Side-chain swaps in a nanobody designed against dihydrofolate reductase

The target was dihydrofolate reductase from Methylophaga.

Target sequence: MLSIIVAMDESGLIGRDNDLPWHLSADLQFFRKTTMGKPLIMGRHTHESIGRALPGRRNIVISHQSDYQPATGCELATSVDAALAMCEGGEEIMLMGGASLYAQCLSLADKLYLTRVKATLEGDTWFPAINWENWQRQSQQCHPADERNAYPYCFEVYQRVNSAQQ

Starting nanobody, numbered sequentially along the chain: EVQLVESGGGLVQPGGSLRLSCAASGFSLSMYDTAWYRQAPGKGRELVAGIIGYSRTKYADSVKGRFTISRDNAKNTLYLQMNSLRPEDTAVYYCAAALIWERVEEDDYDYWGQGTLVTVSS

Predicted structure:
């Protein structure tokens, strides 16, 4: 099954100049905990910004260039479909971005791990529009701002509404 | 490959100024917490200044008001502006970086440069 993990502000903002527009220590810990031990899919630009394999997770980098060489410990897939085919049945596959992959994969995803940052900030990159009729919220945990988290935030989990009629 | 390279060290008189640079390659500094450390002869390595996340800065008490840390994400370079230098600032200065998603402790850095020597002497 394919899951998306993403943090966004109230306008759907996810980035600014290849940067996160906020620093939320709790969100970084949530990302690590939620993805640990699971296959992790990312775009080439996201991978290059990180510069290495994320430990404890299978790292799959998507690039249309079949001769692209990702960092040691990472695997290459030339498409989303190829990346999904590389994974065992029954695994939860985690997509961490960037924006192009979010746009490609939103219709394919079964689950959303969404961090809502309670702010409206300036930036240049947004998550694609979500049709909320297709999603049911399974959980929500909200927290105030504190010394290590500049804005209030909520961790939310959504499941795609039953596709058995399709 | 991940690499940090410091430059800008040298000999300067007390009261003088220097600007240190740390050029990063193989990754984007925007995904990393970054810091300057220093080590004087015969002493342990100590934090001088750090950038945590997007813009939060931290300074050792001994350098507050004299040193300014900054980062230029477009040039992928970390800077340390050192003003009103004193003989006790003499040390090798190191650039350090830690990936924000894997950071557990504030003083736990993954990557270190080779260092640049700053000597403050008349």

All structures and binding outcomes below were computed, not measured.

Round 1. The variant with Ile100 to Tyr, Trp101 to Phe and Glu102 to Thr, all in CDR3, showed far poorer predicted binding than the starting design. Ile100 had rested on target Leu28, Trp101 on target Leu28, Phe31, Ile50 and Met96, and Glu102 had formed a salt bridge with target Arg57. The variant could not be placed reliably, perhaps because hydrophobic and ionic contacts were disturbed together. The starting sequence remained the working design.

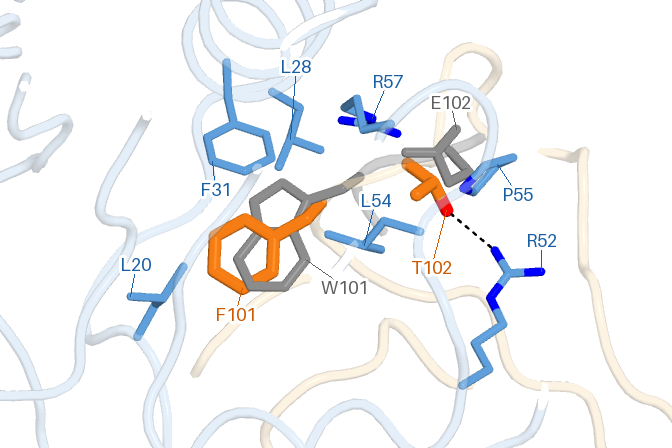
Trp101 to Phe and Glu102 to Thr near target Leu28, Phe31 and Arg57, with old side chains gray, new ones orange and target residues blue. In every panel, a dashed line is a polar contact in that particular model; the discussion ignores those that don't recur across predictions.

Round 2. The variant combining Ile52 to Glu in CDR2 with Asp110 to Glu in CDR3 behaved as an improved binder in the predictions. Binder position 52 only grazed target His23 with either residue. Glu110 preserved the salt bridge to target Arg52, and binder Leu99 gained contact with target Leu54. The longer acid may have let the loop settle more comfortably, although neither swap was tested alone. Both entered the working design.

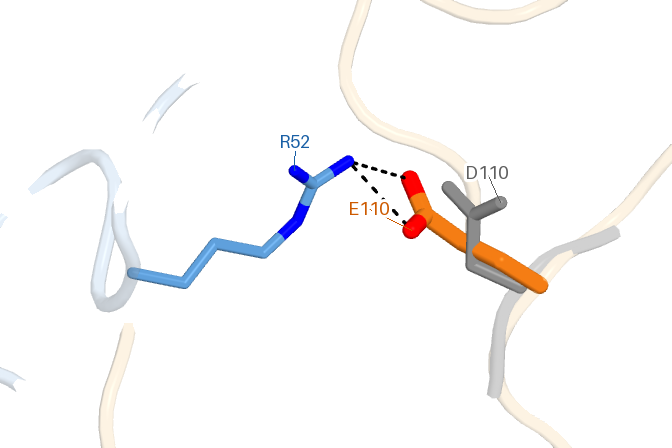
Asp110 to Glu beside target Arg52.

Round 3. The binder bearing Gly26 to His and Ser30 to His in CDR1 was predicted to stick to the target worse than the working design. Binder position 26 stayed at the fringe, near target Glu48 and Gly51. His30 kept serine's hydrogen bond to the backbone of target Asn18 and added one to target Asp19. These contacts did not explain the decline, and the swaps were dropped.

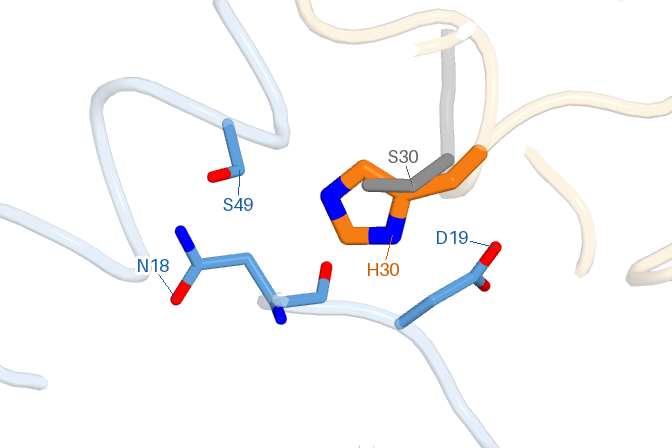
Ser30 to His with target Asn18, Asp19 and Ser49.

Round 4. The variant with Trp101 to Ile and Glu106 to Gly in CDR3 showed better predicted binding. Ile101 still lay against target Leu28 and Phe31, gave up target Ile50 and Met96, and reached target Leu54, which binder Leu99 released. Gly106 lost a marginal contact with target Arg148. A compact, branched side chain apparently sufficed for this hydrophobic patch, but the gain could not be assigned to either swap. Both were carried forward.

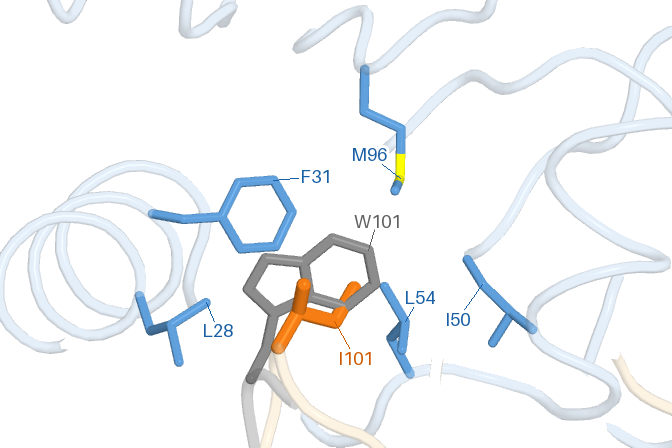
Trp101 to Ile among target Leu28, Phe31, Ile50, Leu54 and Met96.

Round 5. The variant combining Ser28 to Asp in CDR1 with Tyr54 to Ile in CDR2 was modelled as a severely compromised binder. Asp28 retained serine's hydrogen bonds with target Ser49. Ile54 exchanged a hydrogen bond to target Arg16 for nonpolar contact with target Leu20, Pro21 and Trp22. Pressing a charge against a neutral serine may have carried a desolvation cost, though the contacts alone did not account for so large a loss. Neither swap was kept.

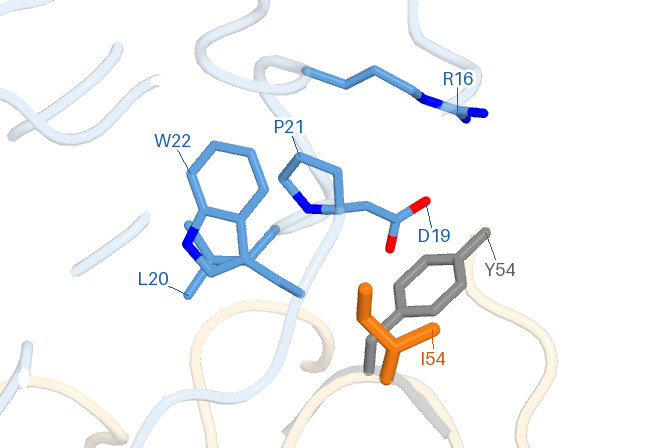
Tyr54 to Ile near target Arg16, Leu20, Pro21 and Trp22.

Round 6. The binder bearing Tyr54 to Gly in CDR2, with Ile100 to Arg and Val104 to Thr in CDR3, was predicted to hold the target better than the working design. Gly54 lost the hydrogen bond to target Arg16 and merely brushed target His23. Arg100 maintained contact with target Leu28, plausibly through its aliphatic stem. Thr104 lost a faint contact with target Arg32, and binder Ile101 left target Leu54. The contacts offered no clear reason for the gain. All three swaps joined the working design.

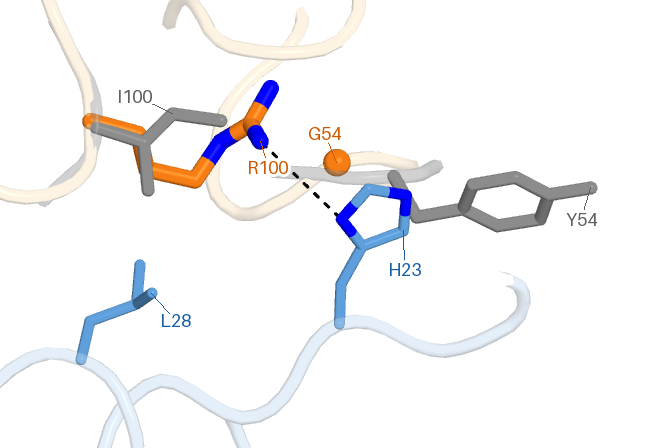
Tyr54 to Gly and Ile100 to Arg near target His23 and Leu28, with the old binder superimposed on the new pose.

Round 7. The variant with Phe27 to Arg in CDR1 and Leu99 to Ser in CDR3 showed far poorer computed binding and was discarded. Phe27 had skirted target residues Glu48 through Gly51, while Leu99 had leaned on target Ile50 and Arg52. No dependable arrangement emerged for the variant. Serine was probably too small and polar to replace leucine, and Arg27 may have added to the damage.

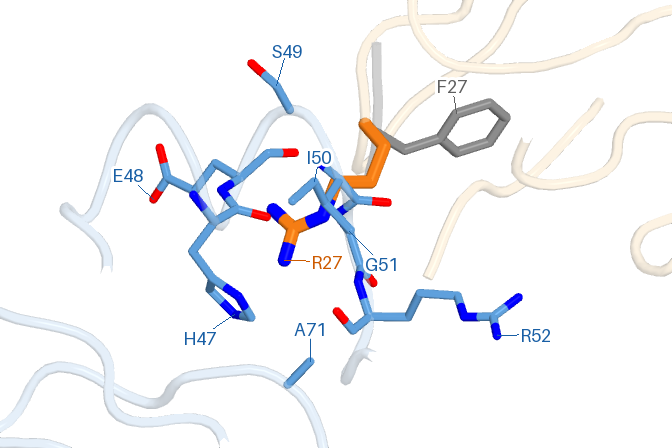
Phe27 to Arg near target Glu48, Ser49, Ile50 and Gly51, with the variant superimposed on the earlier pose.

Round 8. The variant combining Phe27 to Leu in CDR1 with Tyr111 to Ser in CDR3 behaved as a weaker binder in the predictions and was set aside. Leu27 no longer reached target Gly51, and Ser111 lost tyrosine's light touch on target Arg52. Binder Asn73 also lost its hydrogen bond to target Asp19, and binder Glu102 its contact with target Arg32. These indirect losses suggested that one or both aromatic rings helped position the loops.

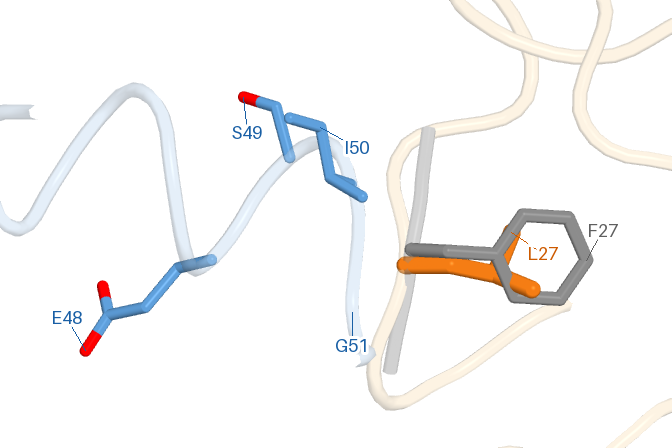
Phe27 to Leu alongside target Glu48, Ser49, Ile50 and Gly51.

Round 9. The binder bearing Leu99 to Lys and Arg100 to Gln in CDR3 was predicted to stick far worse than the working design, which was retained. Leu99 had contacted target Ile50 and Arg52, and Arg100 had met target Leu28, but the placement of the variant was uncertain. Lysine would have brought a positive charge close to target Arg52, a plausible source of repulsion.

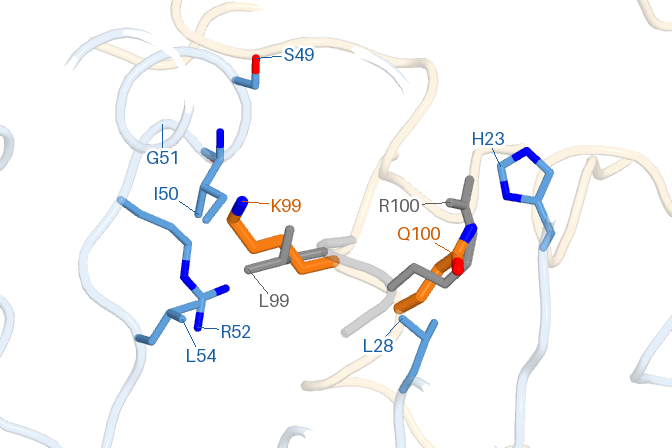
Leu99 to Lys and Arg100 to Gln near target Leu28, Ile50 and Arg52, with the variant overlaid on the earlier pose.

Round 10. The variant with Gly53 to Arg in CDR2 and Tyr111 to Ala in CDR3 showed much poorer predicted binding and was not kept. The original residues had only skimmed target His23 and Arg52, respectively, yet the variant yielded no trustworthy complex. Direct contacts explained little. Arginine may have crowded the space around glycine, or removing the tyrosine ring may have loosened CDR3.

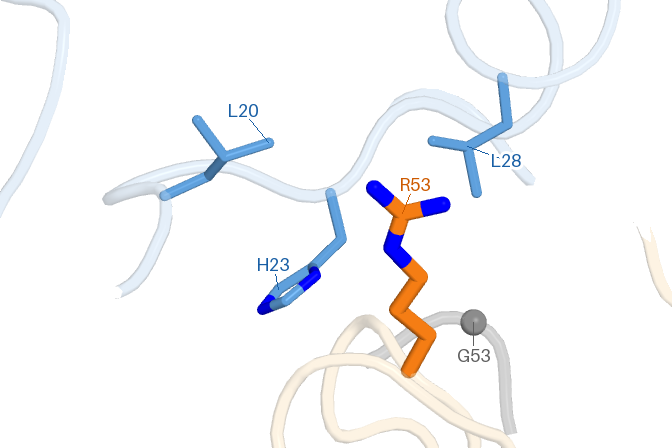
Gly53 to Arg near target Leu20, His23 and Leu28, with the variant overlaid on the earlier pose.

Round 11. The variant combining Glu102 to Asp with Glu110 to Asp in CDR3 was modelled as a compromised binder. The respective salt bridges to target Arg57 and Arg52 survived, but Asp102 lost glutamate's packing against target Arg32, Leu54 and Pro55. Each swap removed a methylene group without altering charge, so reach appeared to matter at one or both sites. The working design kept its glutamates.

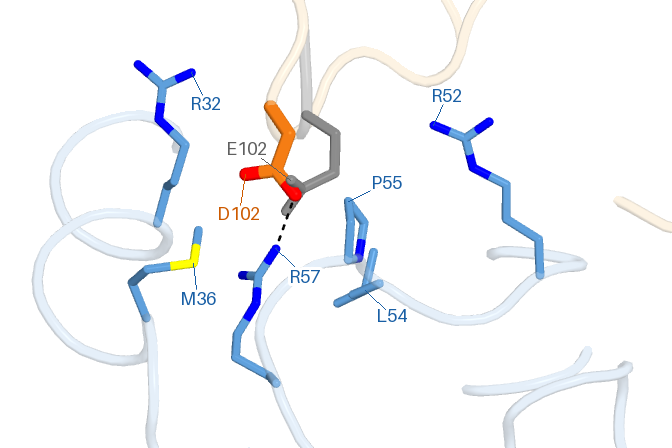
Glu102 to Asp with target Arg32, Leu54, Pro55 and Arg57.

Round 12. The binder bearing Leu99 to Gln and Glu102 to Gln in CDR3 was predicted to hold the target far less well than the working design. Its new contacts could not be established. Gln99 put a polar amide where leucine had met target Ile50 and Arg52, and Gln102 lacked the charge that had paired with target Arg57. Either could have contributed, and both were dropped.

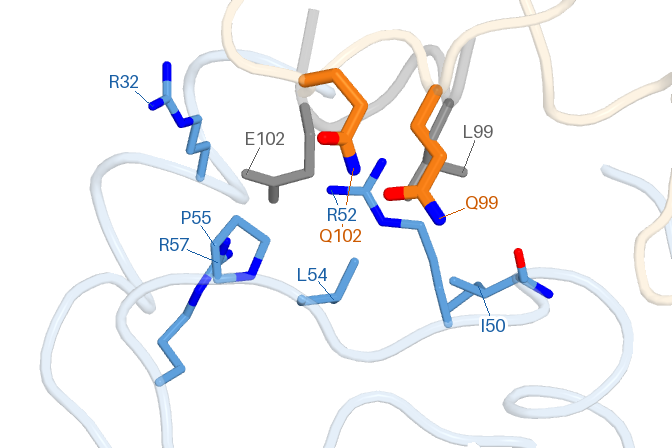
Leu99 to Gln and Glu102 to Gln near target Ile50, Arg52 and Arg57, with the variant superimposed on the earlier pose.

Round 13. The variant with Gly54 to His in CDR2 and Glu110 to Trp in CDR3 showed poorer computed binding and was discarded. His54 formed hydrogen bonds with target Arg16 and Asp19, binder Arg100 paired with that same aspartate, and binder Ile101 regained target Leu54. However, Trp110 lay against target Arg52 without a salt bridge, and binder Asn73 lost its bond to target Asp19. These losses may have outweighed the additions.

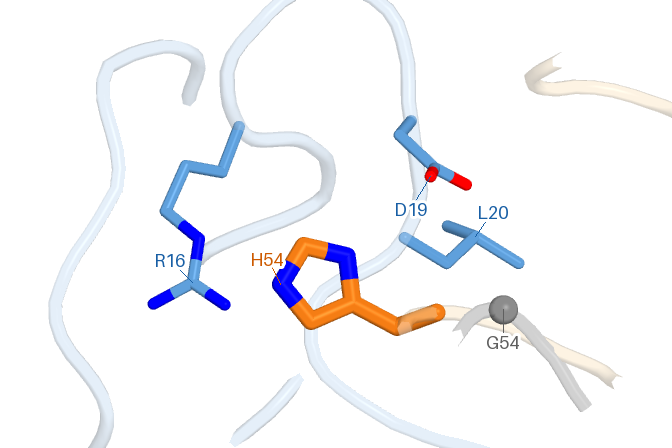
Gly54 to His near target Arg16, Asp19 and Leu20, with the old binder overlaid on the new pose.

Round 14. The variant combining Phe27 to Leu and Ser30 to Arg in CDR1 with Leu99 to Arg in CDR3 behaved as a much weaker binder in the predictions. It had no well-defined position on the target. Ser30 had touched target Asp19, where arginine might have been welcome, but Arg99 would have replaced a hydrophobic contact with a like charge beside target Arg52. Losing the Phe27 ring may also have hurt. The working design was unchanged.

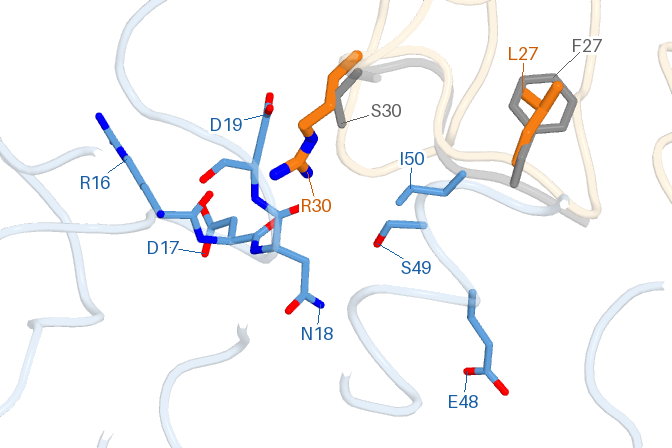
Ser30 to Arg and Phe27 to Leu near target Asp19, Glu48 and Ser49, with the variant superimposed on the earlier pose.

Round 15. The binder bearing Lys58 to Asn in CDR2, with Ala98 to Lys and Glu102 to Asp in CDR3, was predicted to stick worse than the working design. Binder positions 58 and 98 made no lasting target contact before or after. Asp102 bridged both target Arg32 and Arg57 but lost target Pro55. Binder Arg100 left target Leu28 for a salt bridge with target Asp19, which lost its bond to binder Asn73. The extra ion pairs apparently did not compensate, and no swap was retained.

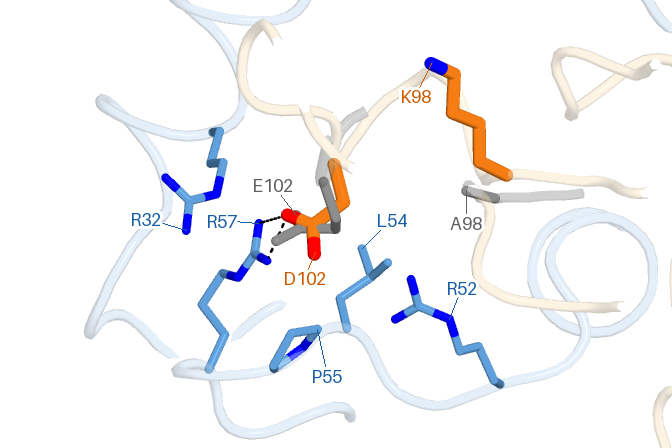
Glu102 to Asp and Ala98 to Lys with target Arg32, Arg52, Pro55 and Arg57.

Round 16. The variant with Glu102 to Asp and Glu105 to Asp in CDR3 showed poorer predicted binding and was set aside. The respective salt bridges to target Arg57 and Arg148 persisted, but Asp102 lost target Arg32 and Pro55, and Asp105 no longer nestled against its partner arginine. Target Asp19 again exchanged binder Asn73 for binder Arg100. The shorter acids seemed to preserve charge pairing at the expense of close packing.

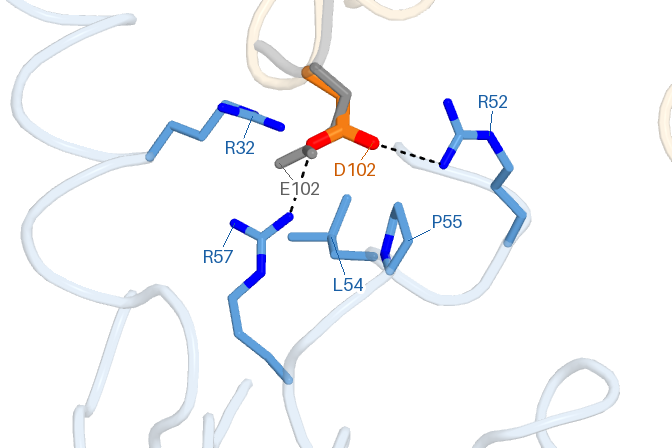
Glu102 to Asp beside target Arg32, Leu54, Pro55 and Arg57.

Round 17. The variant combining Phe27 to Asn in CDR1 with Arg56 to Asp in CDR2 was modelled as a severely compromised binder and was dropped. Arg56 had lain against target Arg148 despite their like charges, so an acid might have seemed suitable, yet no reliable complex resulted. Loss of that packing, or of support from Phe27 beside target Glu48 through Gly51, may have been responsible.

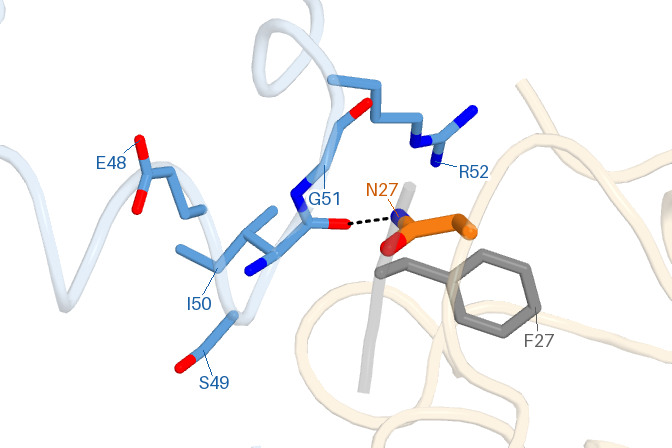
Phe27 to Asn near target Glu48, Ser49, Ile50, Gly51 and Arg52.

The best design overall came from round 6, and its predicted binding was far better than that of the start, with a confidently modelled interface. It carried Ile52 to Glu, Tyr54 to Gly, Ile100 to Arg, Trp101 to Ile, Val104 to Thr, Glu106 to Gly and Asp110 to Glu.

Final sequence: EVQLVESGGGLVQPGGSLRLSCAASGFSLSMYDTAWYRQAPGKGRELVAGIEGGSRTKYADSVKGRFTISRDNAKNTLYLQMNSLRPEDTAVYYCAAALRIERTEGDDYEYWGQGTLVTVSS

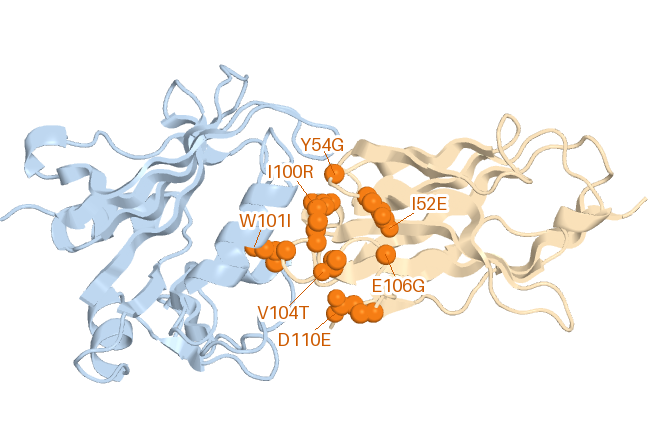
The whole final complex, with the target pale blue, the binder pale orange and side chains that differ from the start as orange spheres.

The predictions favored a CDR3 that combined hydrophobic contact with long acidic side chains, although swaps always came in groups and preferences at single positions remained inferences. Binder Leu99 covered target Ile50 and Arg52, and every variant with a polar or charged residue there fared far worse. Binder position 100 accepted Ile or Arg against target Leu28, and position 101 accepted Trp or Ile against target Leu28 and Phe31. Binder Glu102, Glu105 and Glu110 paired with target Arg57, Arg148 and Arg52, respectively, and variants that shortened or neutralized any of them lost ground.

Outside CDR3, the favored design used binder Ser28 and Met31 against target Ser49, binder Tyr32 to bond with the backbone of target Ile50, and binder Ser30 and framework Asn73 against target Asp19. The predictions also favored keeping the binder's aromatic Phe27 and Tyr111 and its small Gly53 and Gly54, despite their slight contact with the target. They argued against polar replacements for binder Leu99, aspartate in place of the interface glutamates, and new hydrogen bonds or salt bridges gained at the cost of established contacts.